# Tuning a minibinder against 5-formyltetrahydrofolate cyclo-ligase

The target is 5-formyltetrahydrofolate cyclo-ligase from Gammaproteobacteria: MTSRSQLRRQLRQARNQLTTAEQESAAHDLLKQLKDQAHAPLAELTPVSKVALYLTNDGEISPHAICQWLWQHNIFTYLPSIHGETLVFAHYHPDSQWQKNQFGIAEPIDTAPLSGDDMDLVLMPLVGFDLKGGRLGMGGGYYDKTFAKRSSRLIGLAHDCQQVDKLPIEDWDVPLDAIATPSLYLDISK

The starting binder has 93 residues: GGLPVDVEYDEKKGKATIDYSKAERGEDKPRIFLLKQLEEAFENMSPKDKKFALQFIDILKNSKSEEELKKKSDELFKKYPDGMKLLPLSNVQ

The predicted pose of the binder on its target:
Amino acid sequence: MTSRSQLRRQLRQARNQLTTAEQESAAHDLLKQLKDQAHAPLAELTPVSKVALYLTNDGEISPHAICQWLWQHNIFTYLPSIHGETLVFAHYHPDSQWQKNQFGIAEPIDTAPLSGDDMDLVLMPLVGFDLKGGRLGMGGGYYDKTFAKRSSRLIGLAHDCQQVDKLPIEDWDVPLDAIATPSLYLDISK
Amino acid sequence: GGLPVDVEYDEKKGKATIDYSKAERGEDKPRIFLLKQLEEAFENMSPKDKKFALQFIDILKNSKSEEELKKKSDELFKKYPDGMKLLPLSNVQ
């Protein structure tokens, strides 16, 4: 009988055992998954598209290769910041200046951060997933609340080692359009 | 004020647990979210990271204003610059 909290600990431990070389290889293979799908969201992006992503912590699969690809194609990128019960999105670029929020967490300086509704594509980290589209997030519901009434395309990102056989799914989990790992692209959209 | 949570640290087992039963649903959601992330990760942290985590848990629990929270957090991150890697939605540079 494994609680969601116990499962998160187990899966975080598994991804933290990946070496630096394995993490780097995974990041590049993840980009290939998103580029090599002919109808994948990267193929649909234009210079007016807005893409939310994240900077890696705690062994998360890194979207840095994706971020470099987006910048090479002049696509705007954004990082999430906690704002009450939801997320807002600050413009992120190599020349961004940084400030610390009330928790001491660094965030890009942006005098007019955007809402989730302004994002065309959201790349969000997962702690776990299954092959039926079940997923396990960080546990705060921030992405779920931010994107409850959204038109954004949502893609969950994970390492292959974060796959489980079956996840308990909550009724209020926001549906994802896809889950991507270094080795698979699971299209969930219906 | 401070957050109505009870923190227990078992030094022998290297485990921290937090009792949220007195915290009402929806109150201080960002602080509660961070506390839960730290508690979940705590057992597997290095000794240095556990020292950071215990201090940050204390700050999240006991700070009475956003200004006090920011001031204490900034001081802690000067002492533990790598501690940001332990926080969800962090922007490790």

The target site has three main parts. A helix presents the positively charged Arg8, Arg9 and Arg12. A largely nonpolar patch includes Ile82, Met138, Tyr142 and Tyr143. A stretch of strand and loop from Trp98 to Pro108 offers both hydrophobic side chains and backbone groups.

All structures and binding outcomes here are predicted, not measured. Each design is built on, and compared with, the best so far, called the working design. Changes are always in the binder.

## 1. p.Met84Gln

All told, the p.Met84Gln variant is predicted to bind the target more strongly than the starting design. Met84, in binder helix 4, rests against target Ile105. Glutamine keeps that contact, also touches target Ala106 and hydrogen-bonds to its backbone. The likely advantage is an amide that can pair with the backbone, carried on a side chain of similar reach. This becomes the working design.

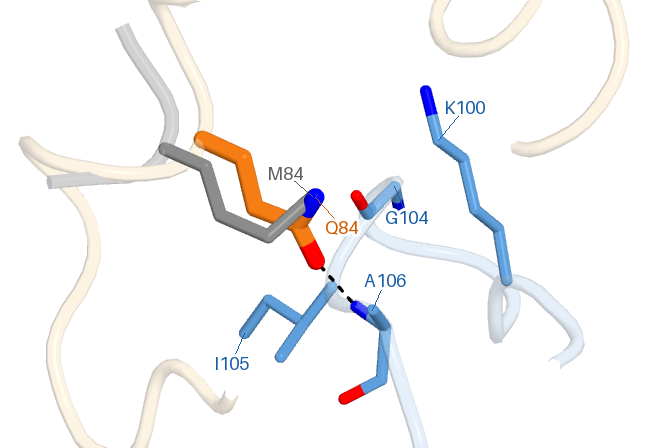
The p.Met84Gln change, with the old side chain in gray, the new one in orange, and target Lys100, Gly104, Ile105 and Ala106 in blue. These views use one predicted model apiece and draw its polar contacts as dashes; the text counts only contacts that most of the models share.

## 2. p.Lys70Leu

With p.Lys70Leu in place, predicted binding is about the same as for the working design. Lys70, in binder helix 3, lies against target Gln102. Leucine does too, and the two backbones form a hydrogen bond. Elsewhere, binder Asp74 gains a salt bridge to target Lys100, while binder Phe56 leaves target Phe103. The positive charge at position 70 seems dispensable, but with no net gain, Lys70 stays.

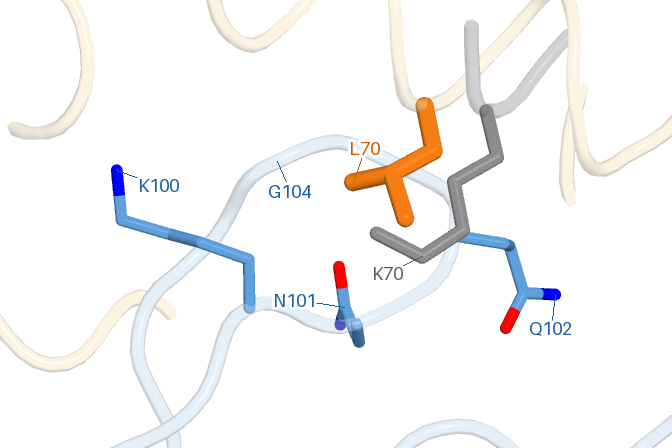
The p.Lys70Leu change beside target Lys100, Asn101, Gln102 and Gly104.

## 3. p.Gln84Met/p.Asn91Tyr

The pair p.Gln84Met/p.Asn91Tyr, within the binding region, is predicted to disfavor binding heavily. In the working design, binder Gln84 and loop residue Asn91 both hydrogen-bond to the backbone of target Ala106, and Asn91 also sits against target Leu79 and Trp98. The variant cannot be placed reliably on the target. Undoing the earlier gain probably costs something, but this design alone cannot separate the two changes. Neither is kept.

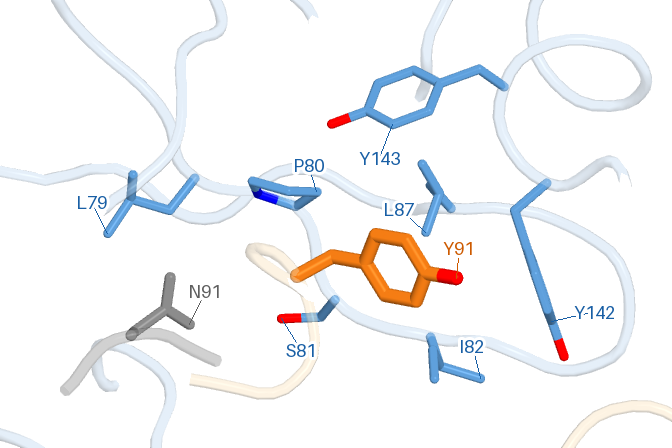
The p.Asn91Tyr change, overlaid on the earlier pose, with target Leu79, Pro80, Ile82, Tyr142 and Tyr143.

## 4. p.Lys70Asp

For p.Lys70Asp, binding is expected to fall sharply. No dependable complex emerges, so the fate of the contact with target Gln102 is unknown. Since leucine is tolerated here, losing the positive charge is an unlikely cause. Lysine and leucine both offer a hydrocarbon surface and suit a helix, whereas aspartate is short, negative and a poor helix former, which may explain the difference. Lys70 is retained.

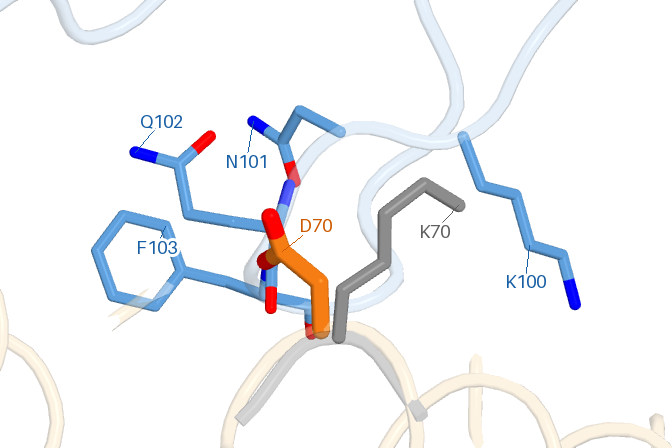
The p.Lys70Asp change, overlaid on the earlier pose, near target Lys100, Asn101, Gln102 and Phe103.

## 5. p.Asn91Gln

The p.Asn91Gln variant is predicted to lose affinity for the target. Longer by one methylene, glutamine still touches target Leu79, Trp98 and Ala106 and also reaches Glu107 and Pro108, while binder Leu34 picks up target Ile105. However, the hydrogen bond moves from the backbone of target Ala106 to that of Pro80. The original bond may be worth more than the wider contact, and Asn91 stays.

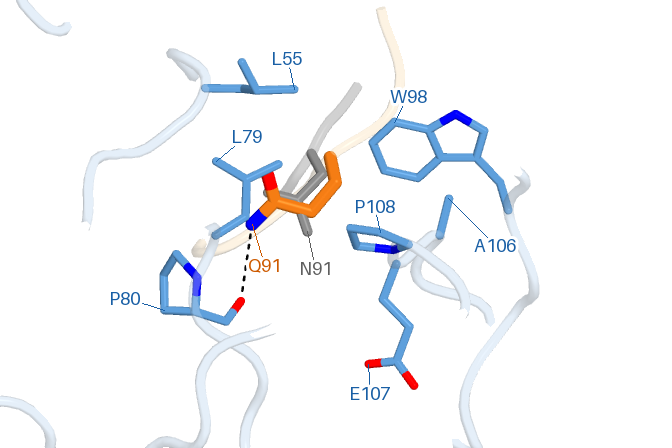
The p.Asn91Gln change among target Leu79, Pro80, Trp98, Ala106, Glu107 and Pro108.

## 6. p.Asn91Arg

Once p.Asn91Arg is in the sequence, computed affinity is essentially unchanged. Arginine gives up asparagine's packing against target Leu79 and Trp98, but bonds backbone to backbone with target Ala106 and adds a hydrogen bond to the backbone of target Thr56.

Other contacts shift too. Binder Glu39 forms a salt bridge with target Arg9, and binder Leu34 and Ala41 meet target Ile105 and Asp58, while binder Pro30 and Leu69 leave target Gly84 and Gln102. Keeping a bond to Ala106 may be why arginine fares better than glutamine. The working design keeps Asn91.

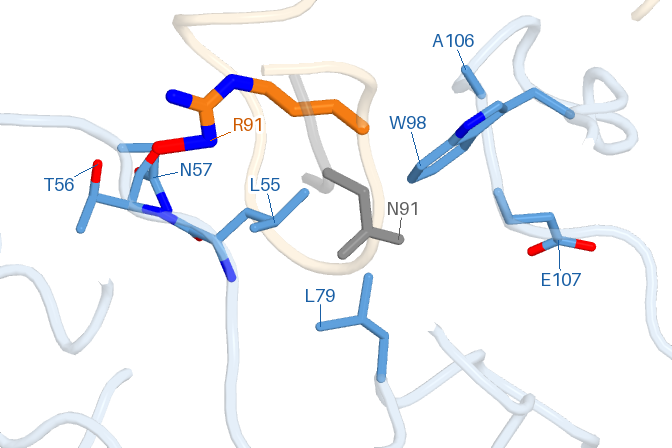
The p.Asn91Arg change with target Thr56, Leu79, Trp98 and Ala106.

## 7. p.Glu40Asp

All told, the p.Glu40Asp variant is modelled as binding more weakly. Glu40, in binder helix 1, hydrogen-bonds to target Ser5, lies along Ser5, Arg8 and Arg9, and forms salt bridges with Arg8 and Arg12. Aspartate pairs with Arg9 and Arg12 but loses Ser5 and Arg8. Binder Asn44 also meets target Gln13, and binder Pro30 leaves target Gly84. As the charge is preserved, shorter reach is the probable cause. The change is dropped.

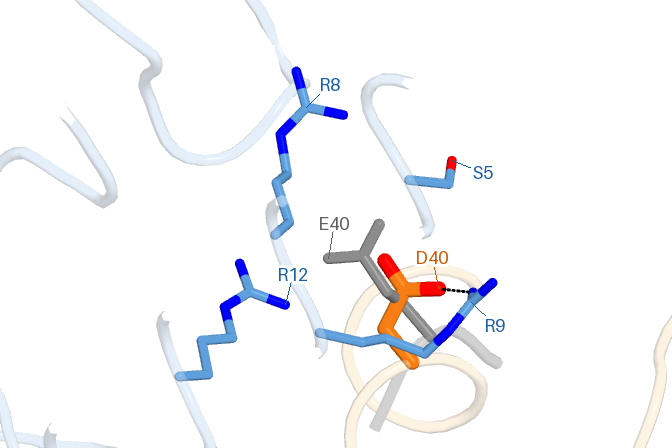
The p.Glu40Asp change facing target Ser5, Arg8, Arg9 and Arg12.

## 8. p.Asn91Tyr

With p.Asn91Tyr alone in place, predicted binding is far weaker than for the working design. No trustworthy arrangement replaces Asn91's contacts with target Leu79, Trp98 and Ala106. Tyrosine is therefore enough to cause a loss like that in design 3, even with binder Gln84 present. Size alone seems not to be the issue, given that arginine is tolerated, but a rigid ring may be unable to bend aside as arginine can. Asn91 remains.

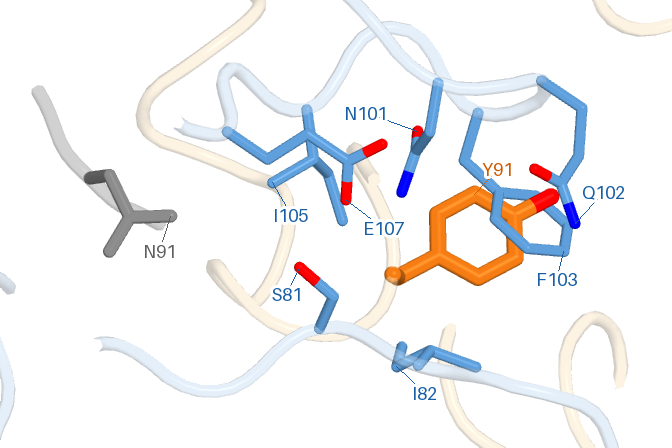
The p.Asn91Tyr change, overlaid on the earlier pose, with target Ile82, Asn101, Phe103, Ile105 and Glu107.

## 9. p.Glu40Lys

Within the binding region, p.Glu40Lys is predicted to disfavor binding strongly. Glutamate's salt bridges to target Arg8 and Arg12 depend on a negative charge, and lysine would bring a positive one to this cluster of arginines. Repulsion is a reasonable inference, although the variant's placement is too uncertain to show it. Glu40 is kept.

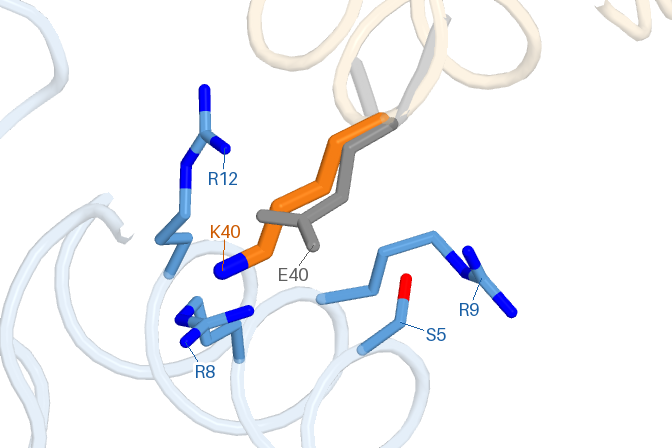
The p.Glu40Lys change, overlaid on the earlier pose, beside target Ser5, Arg8, Arg9 and Arg12.

## 10. p.Leu89Lys

For p.Leu89Lys, binding is expected to drop steeply. Leu89, in the binder loop after helix 4, leans on target Ile82, while the lysine variant has no well-defined position on the target. Pressing a charged amine into a nonpolar patch would strip it of water, a cost that probably goes unrepaid here. The change is discarded.

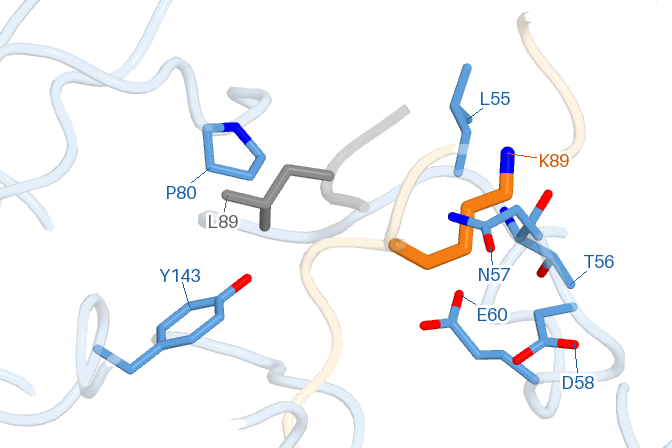
The p.Leu89Lys change, overlaid on the earlier pose, with target Leu55, Asn57, Asp58, Pro80 and Tyr143.

## 11. p.Pro30Met

The p.Pro30Met variant is predicted to lose a great deal of affinity. Pro30, in binder helix 1, fits against target Ile82, Gly84 and Phe103. Methionine loses Gly84, and nearby binder Phe33 parts from target Ile82. New contacts do not compensate: binder Arg31, Asn44 and Lys85 meet target Phe103, Gln13 and Asp58, respectively. Proline's compact ring may set a local shape that a long, flexible chain cannot reproduce. Pro30 stays.

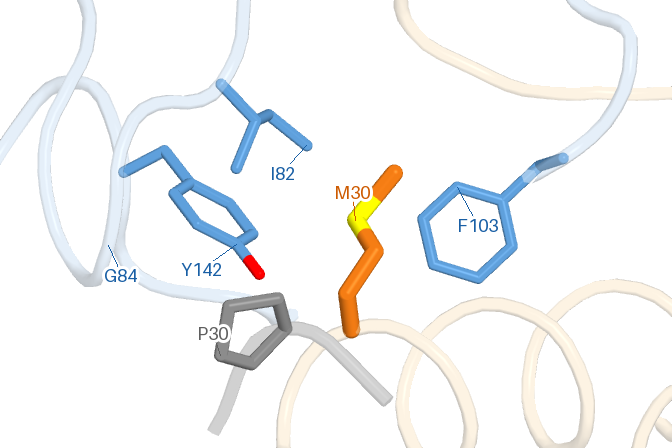
The p.Pro30Met change against target Ile82, Gly84, Phe103 and Tyr142.

## 12. p.Gly2Asn

Once p.Gly2Asn is in the sequence, expected affinity is about the same. Position 2 lies in a loop at the binder's amino terminus, where neither residue makes lasting contact with the target, so a neutral result is unsurprising. The working design keeps Gly2.

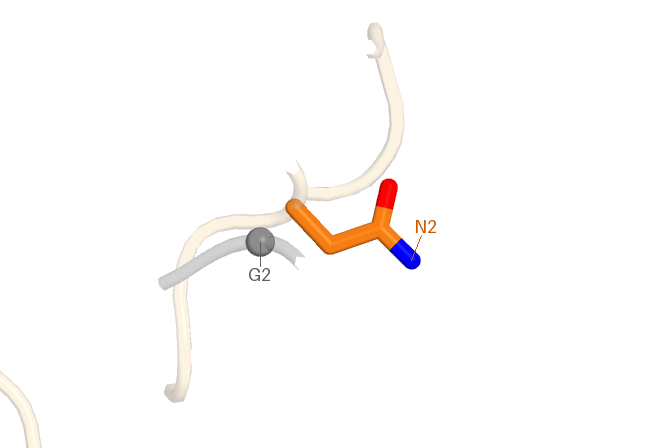
The p.Gly2Asn change, with no target residue near enough to be drawn.

## 13. p.Ser73Tyr

All told, the p.Ser73Tyr variant is predicted to bind far more weakly. Ser73, in binder helix 3, touches target Phe103, and tyrosine spreads across target Gln102, Phe103 and Gly104. Binder Arg31 and Leu34 gain contacts with target Phe103 and Ile105, but binder Phe56 and Leu60 both lose Phe103, and binder Leu69 loses Gln102. The large ring appears to crowd the pocket that the binder forms around Phe103, gaining contacts at its neighbors' expense. Ser73 is retained.

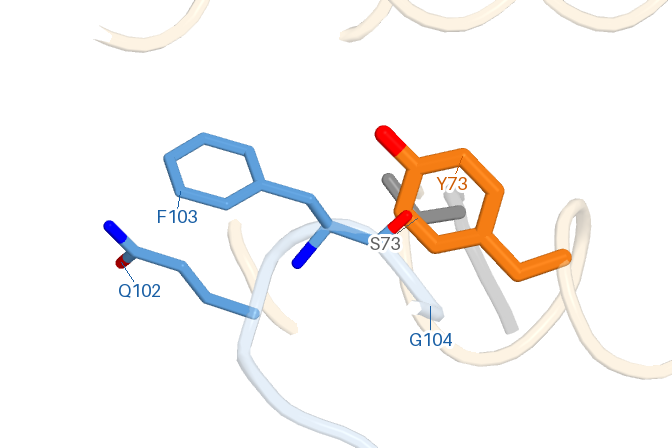
The p.Ser73Tyr change next to target Gln102, Phe103 and Gly104.

## 14. p.Phe33Val/p.Phe77Leu

With p.Phe33Val/p.Phe77Leu in place, computed binding is much weaker than for the working design. Phe33, in binder helix 1, covers target Ile82, Gly139, Gly140 and Tyr142, and Phe77, in binder helix 3, covers target Gly104. The variant yields no credible complex. Glycines leave backbone exposed for a flat ring to lie on, and smaller branched side chains may not fill that space. Either change or both could be responsible, and neither is kept.

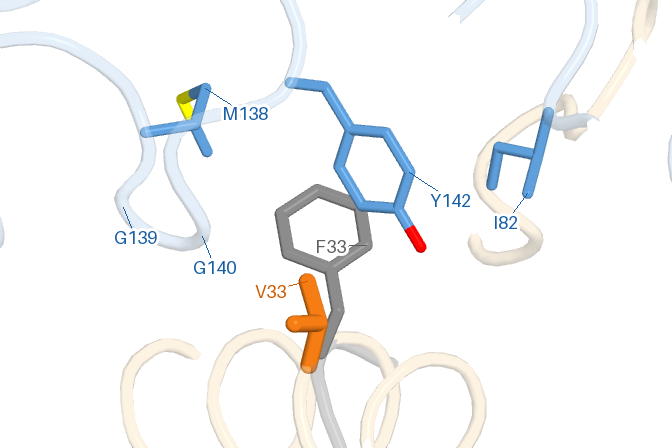
The p.Phe33Val change, overlaid on the earlier pose, with target Ile82, Met138, Gly139, Gly140 and Tyr142.

## 15. p.Arg31Trp/p.Gln84Val

The pair p.Arg31Trp/p.Gln84Val is predicted to disfavor binding severely. Arg31, in binder helix 1, only grazes target Phe103, while binder Gln84 contacts target Ile105 and bonds to the Ala106 backbone. Valine's side chain cannot make that bond, and tryptophan may add unwelcome bulk near Phe103. With no reliable structure and neither change tested alone, the cause remains open. Both are dropped.

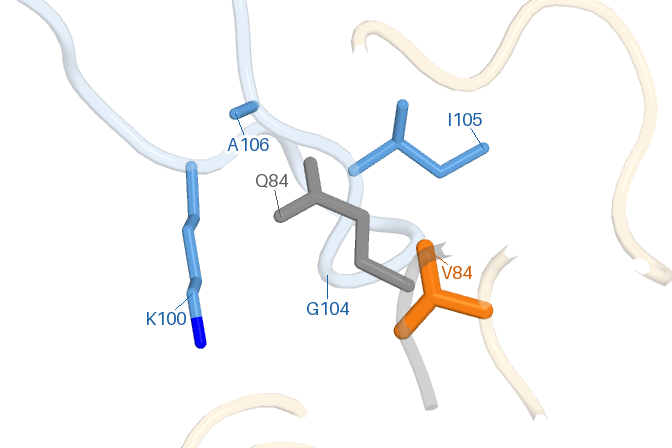
The p.Gln84Val change with target Lys100, Gly104, Ile105 and Ala106.

## 16. p.Glu40Gln

For p.Glu40Gln, binding is expected to fall a long way. Glutamine has nearly the shape of glutamate but cannot form its salt bridges with target Arg8 and Arg12, and the variant finds no convincing placement. Read alongside aspartate and lysine, this suggests that binder position 40 needs negative charge first and sufficient length second. Glu40 stays.

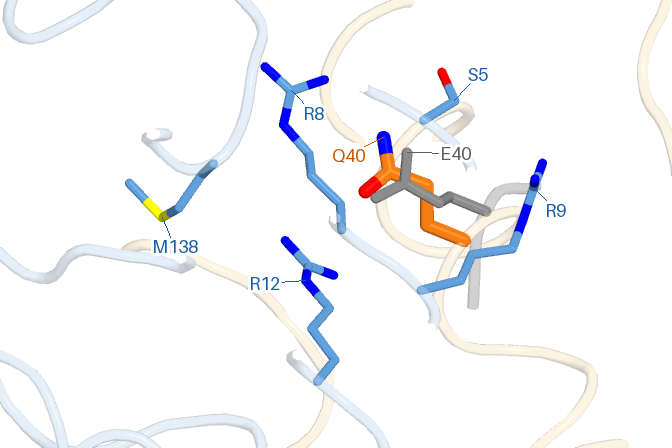
The p.Glu40Gln change near target Ser5, Arg8, Arg9, Arg12 and Met138.

## 17. p.Gln37Phe/p.Leu89Phe

The p.Gln37Phe/p.Leu89Phe variant is predicted to gain affinity. In binder helix 1, Gln37 hydrogen-bonds to the backbone of target Met138. Phe37 trades that bond for packing against target Arg12, Asp58 and Met138, and its own backbone bonds to Arg12. In the binder loop, Leu89 touches just target Ile82, whereas Phe89 also reaches target Pro80, Leu87, Met138, Tyr142 and Tyr143.

Elsewhere, binder Asn44 gains target Gln13 and binder Phe33 loses target Ile82. The rings plausibly fill the nonpolar patch more completely, though neither can be credited separately. Both enter the working design.

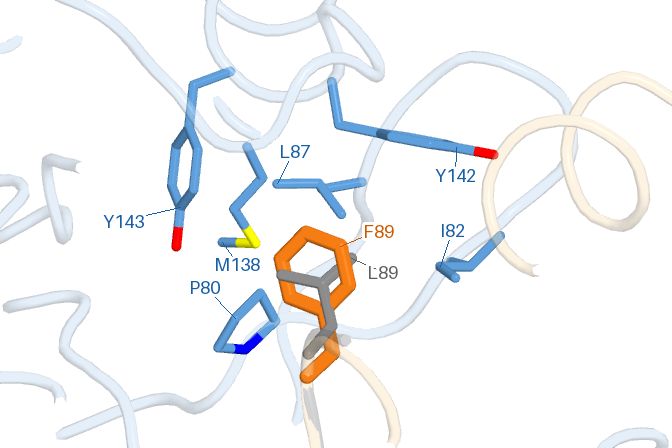
The p.Leu89Phe change among target Pro80, Ile82, Leu87, Met138, Tyr142 and Tyr143.

## 18. p.Leu60Phe

Once p.Leu60Phe is in the sequence, predicted affinity is higher. At this position in binder helix 2, both leucine and phenylalanine contact target Phe103. Binder Asp74 gains a salt bridge to target Lys100, while binder Glu40, Phe56 and Leu69 lose packing against target Ser5, Phe103 and Gln102, respectively. Two aromatic rings may fit together more closely, but the contacts alone do not explain the gain. The change is carried forward.

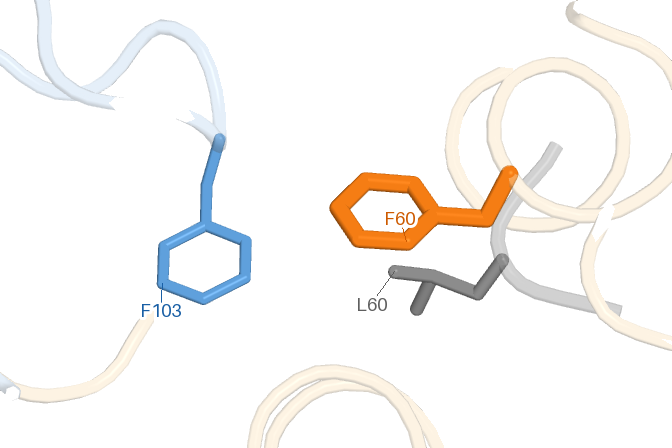
The p.Leu60Phe change beside target Phe103.

## The resulting binder

The best design overall carries p.Gln37Phe/p.Leu60Phe/p.Met84Gln/p.Leu89Phe. It is predicted to bind far better than the starting binder, and its interface is modelled with confidence.

Its sequence is: GGLPVDVEYDEKKGKATIDYSKAERGEDKPRIFLLKFLEEAFENMSPKDKKFALQFIDIFKNSKSEEELKKKSDELFKKYPDGQKLLPFSNVQ

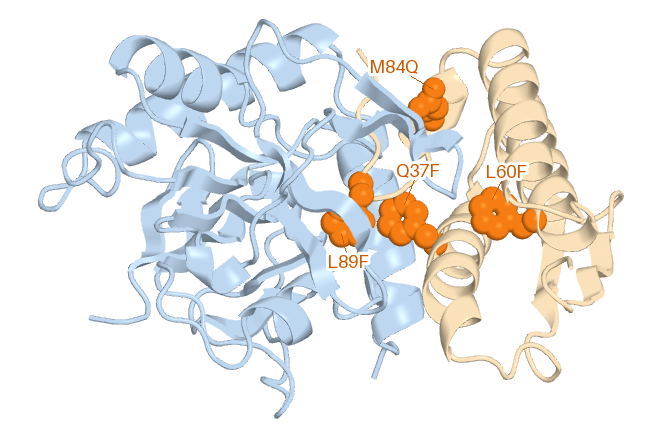
The whole final complex, with the target in pale blue, the binder in pale orange and the side chains that differ from the start as orange spheres.

## What this target wants from a binder

The predictions favor aromatic side chains over the target's nonpolar patch: binder Phe33, Phe37 and Phe89, the last two supported only as a pair. Around target Phe103 and Gly104, they favor a compact proline at binder position 30, phenylalanine at 60 and a small residue such as serine at 73, with Phe77 left in place.

Among polar contacts, they favor glutamate at binder position 40, with the charge and reach to engage the target's arginines. Glutamine is preferred at binder position 84, although its bond to target Ala106 is not among the final design's contacts. Asparagine at binder position 91 does keep its bond to that backbone, and arginine is tolerated there.

In the binder, the predictions argue against shortening, neutralizing or reversing the acid at 40, and against methionine at 30, aspartate at 70, tyrosine at 73, lysine at 89, and glutamine or tyrosine at 91. They also disfavor shrinking Phe33 and Phe77 together, or combining Trp31 with Val84. Added bulk appears to pay where it fills out nonpolar packing, and to cost where it disturbs a close fit or a well-placed hydrogen bond.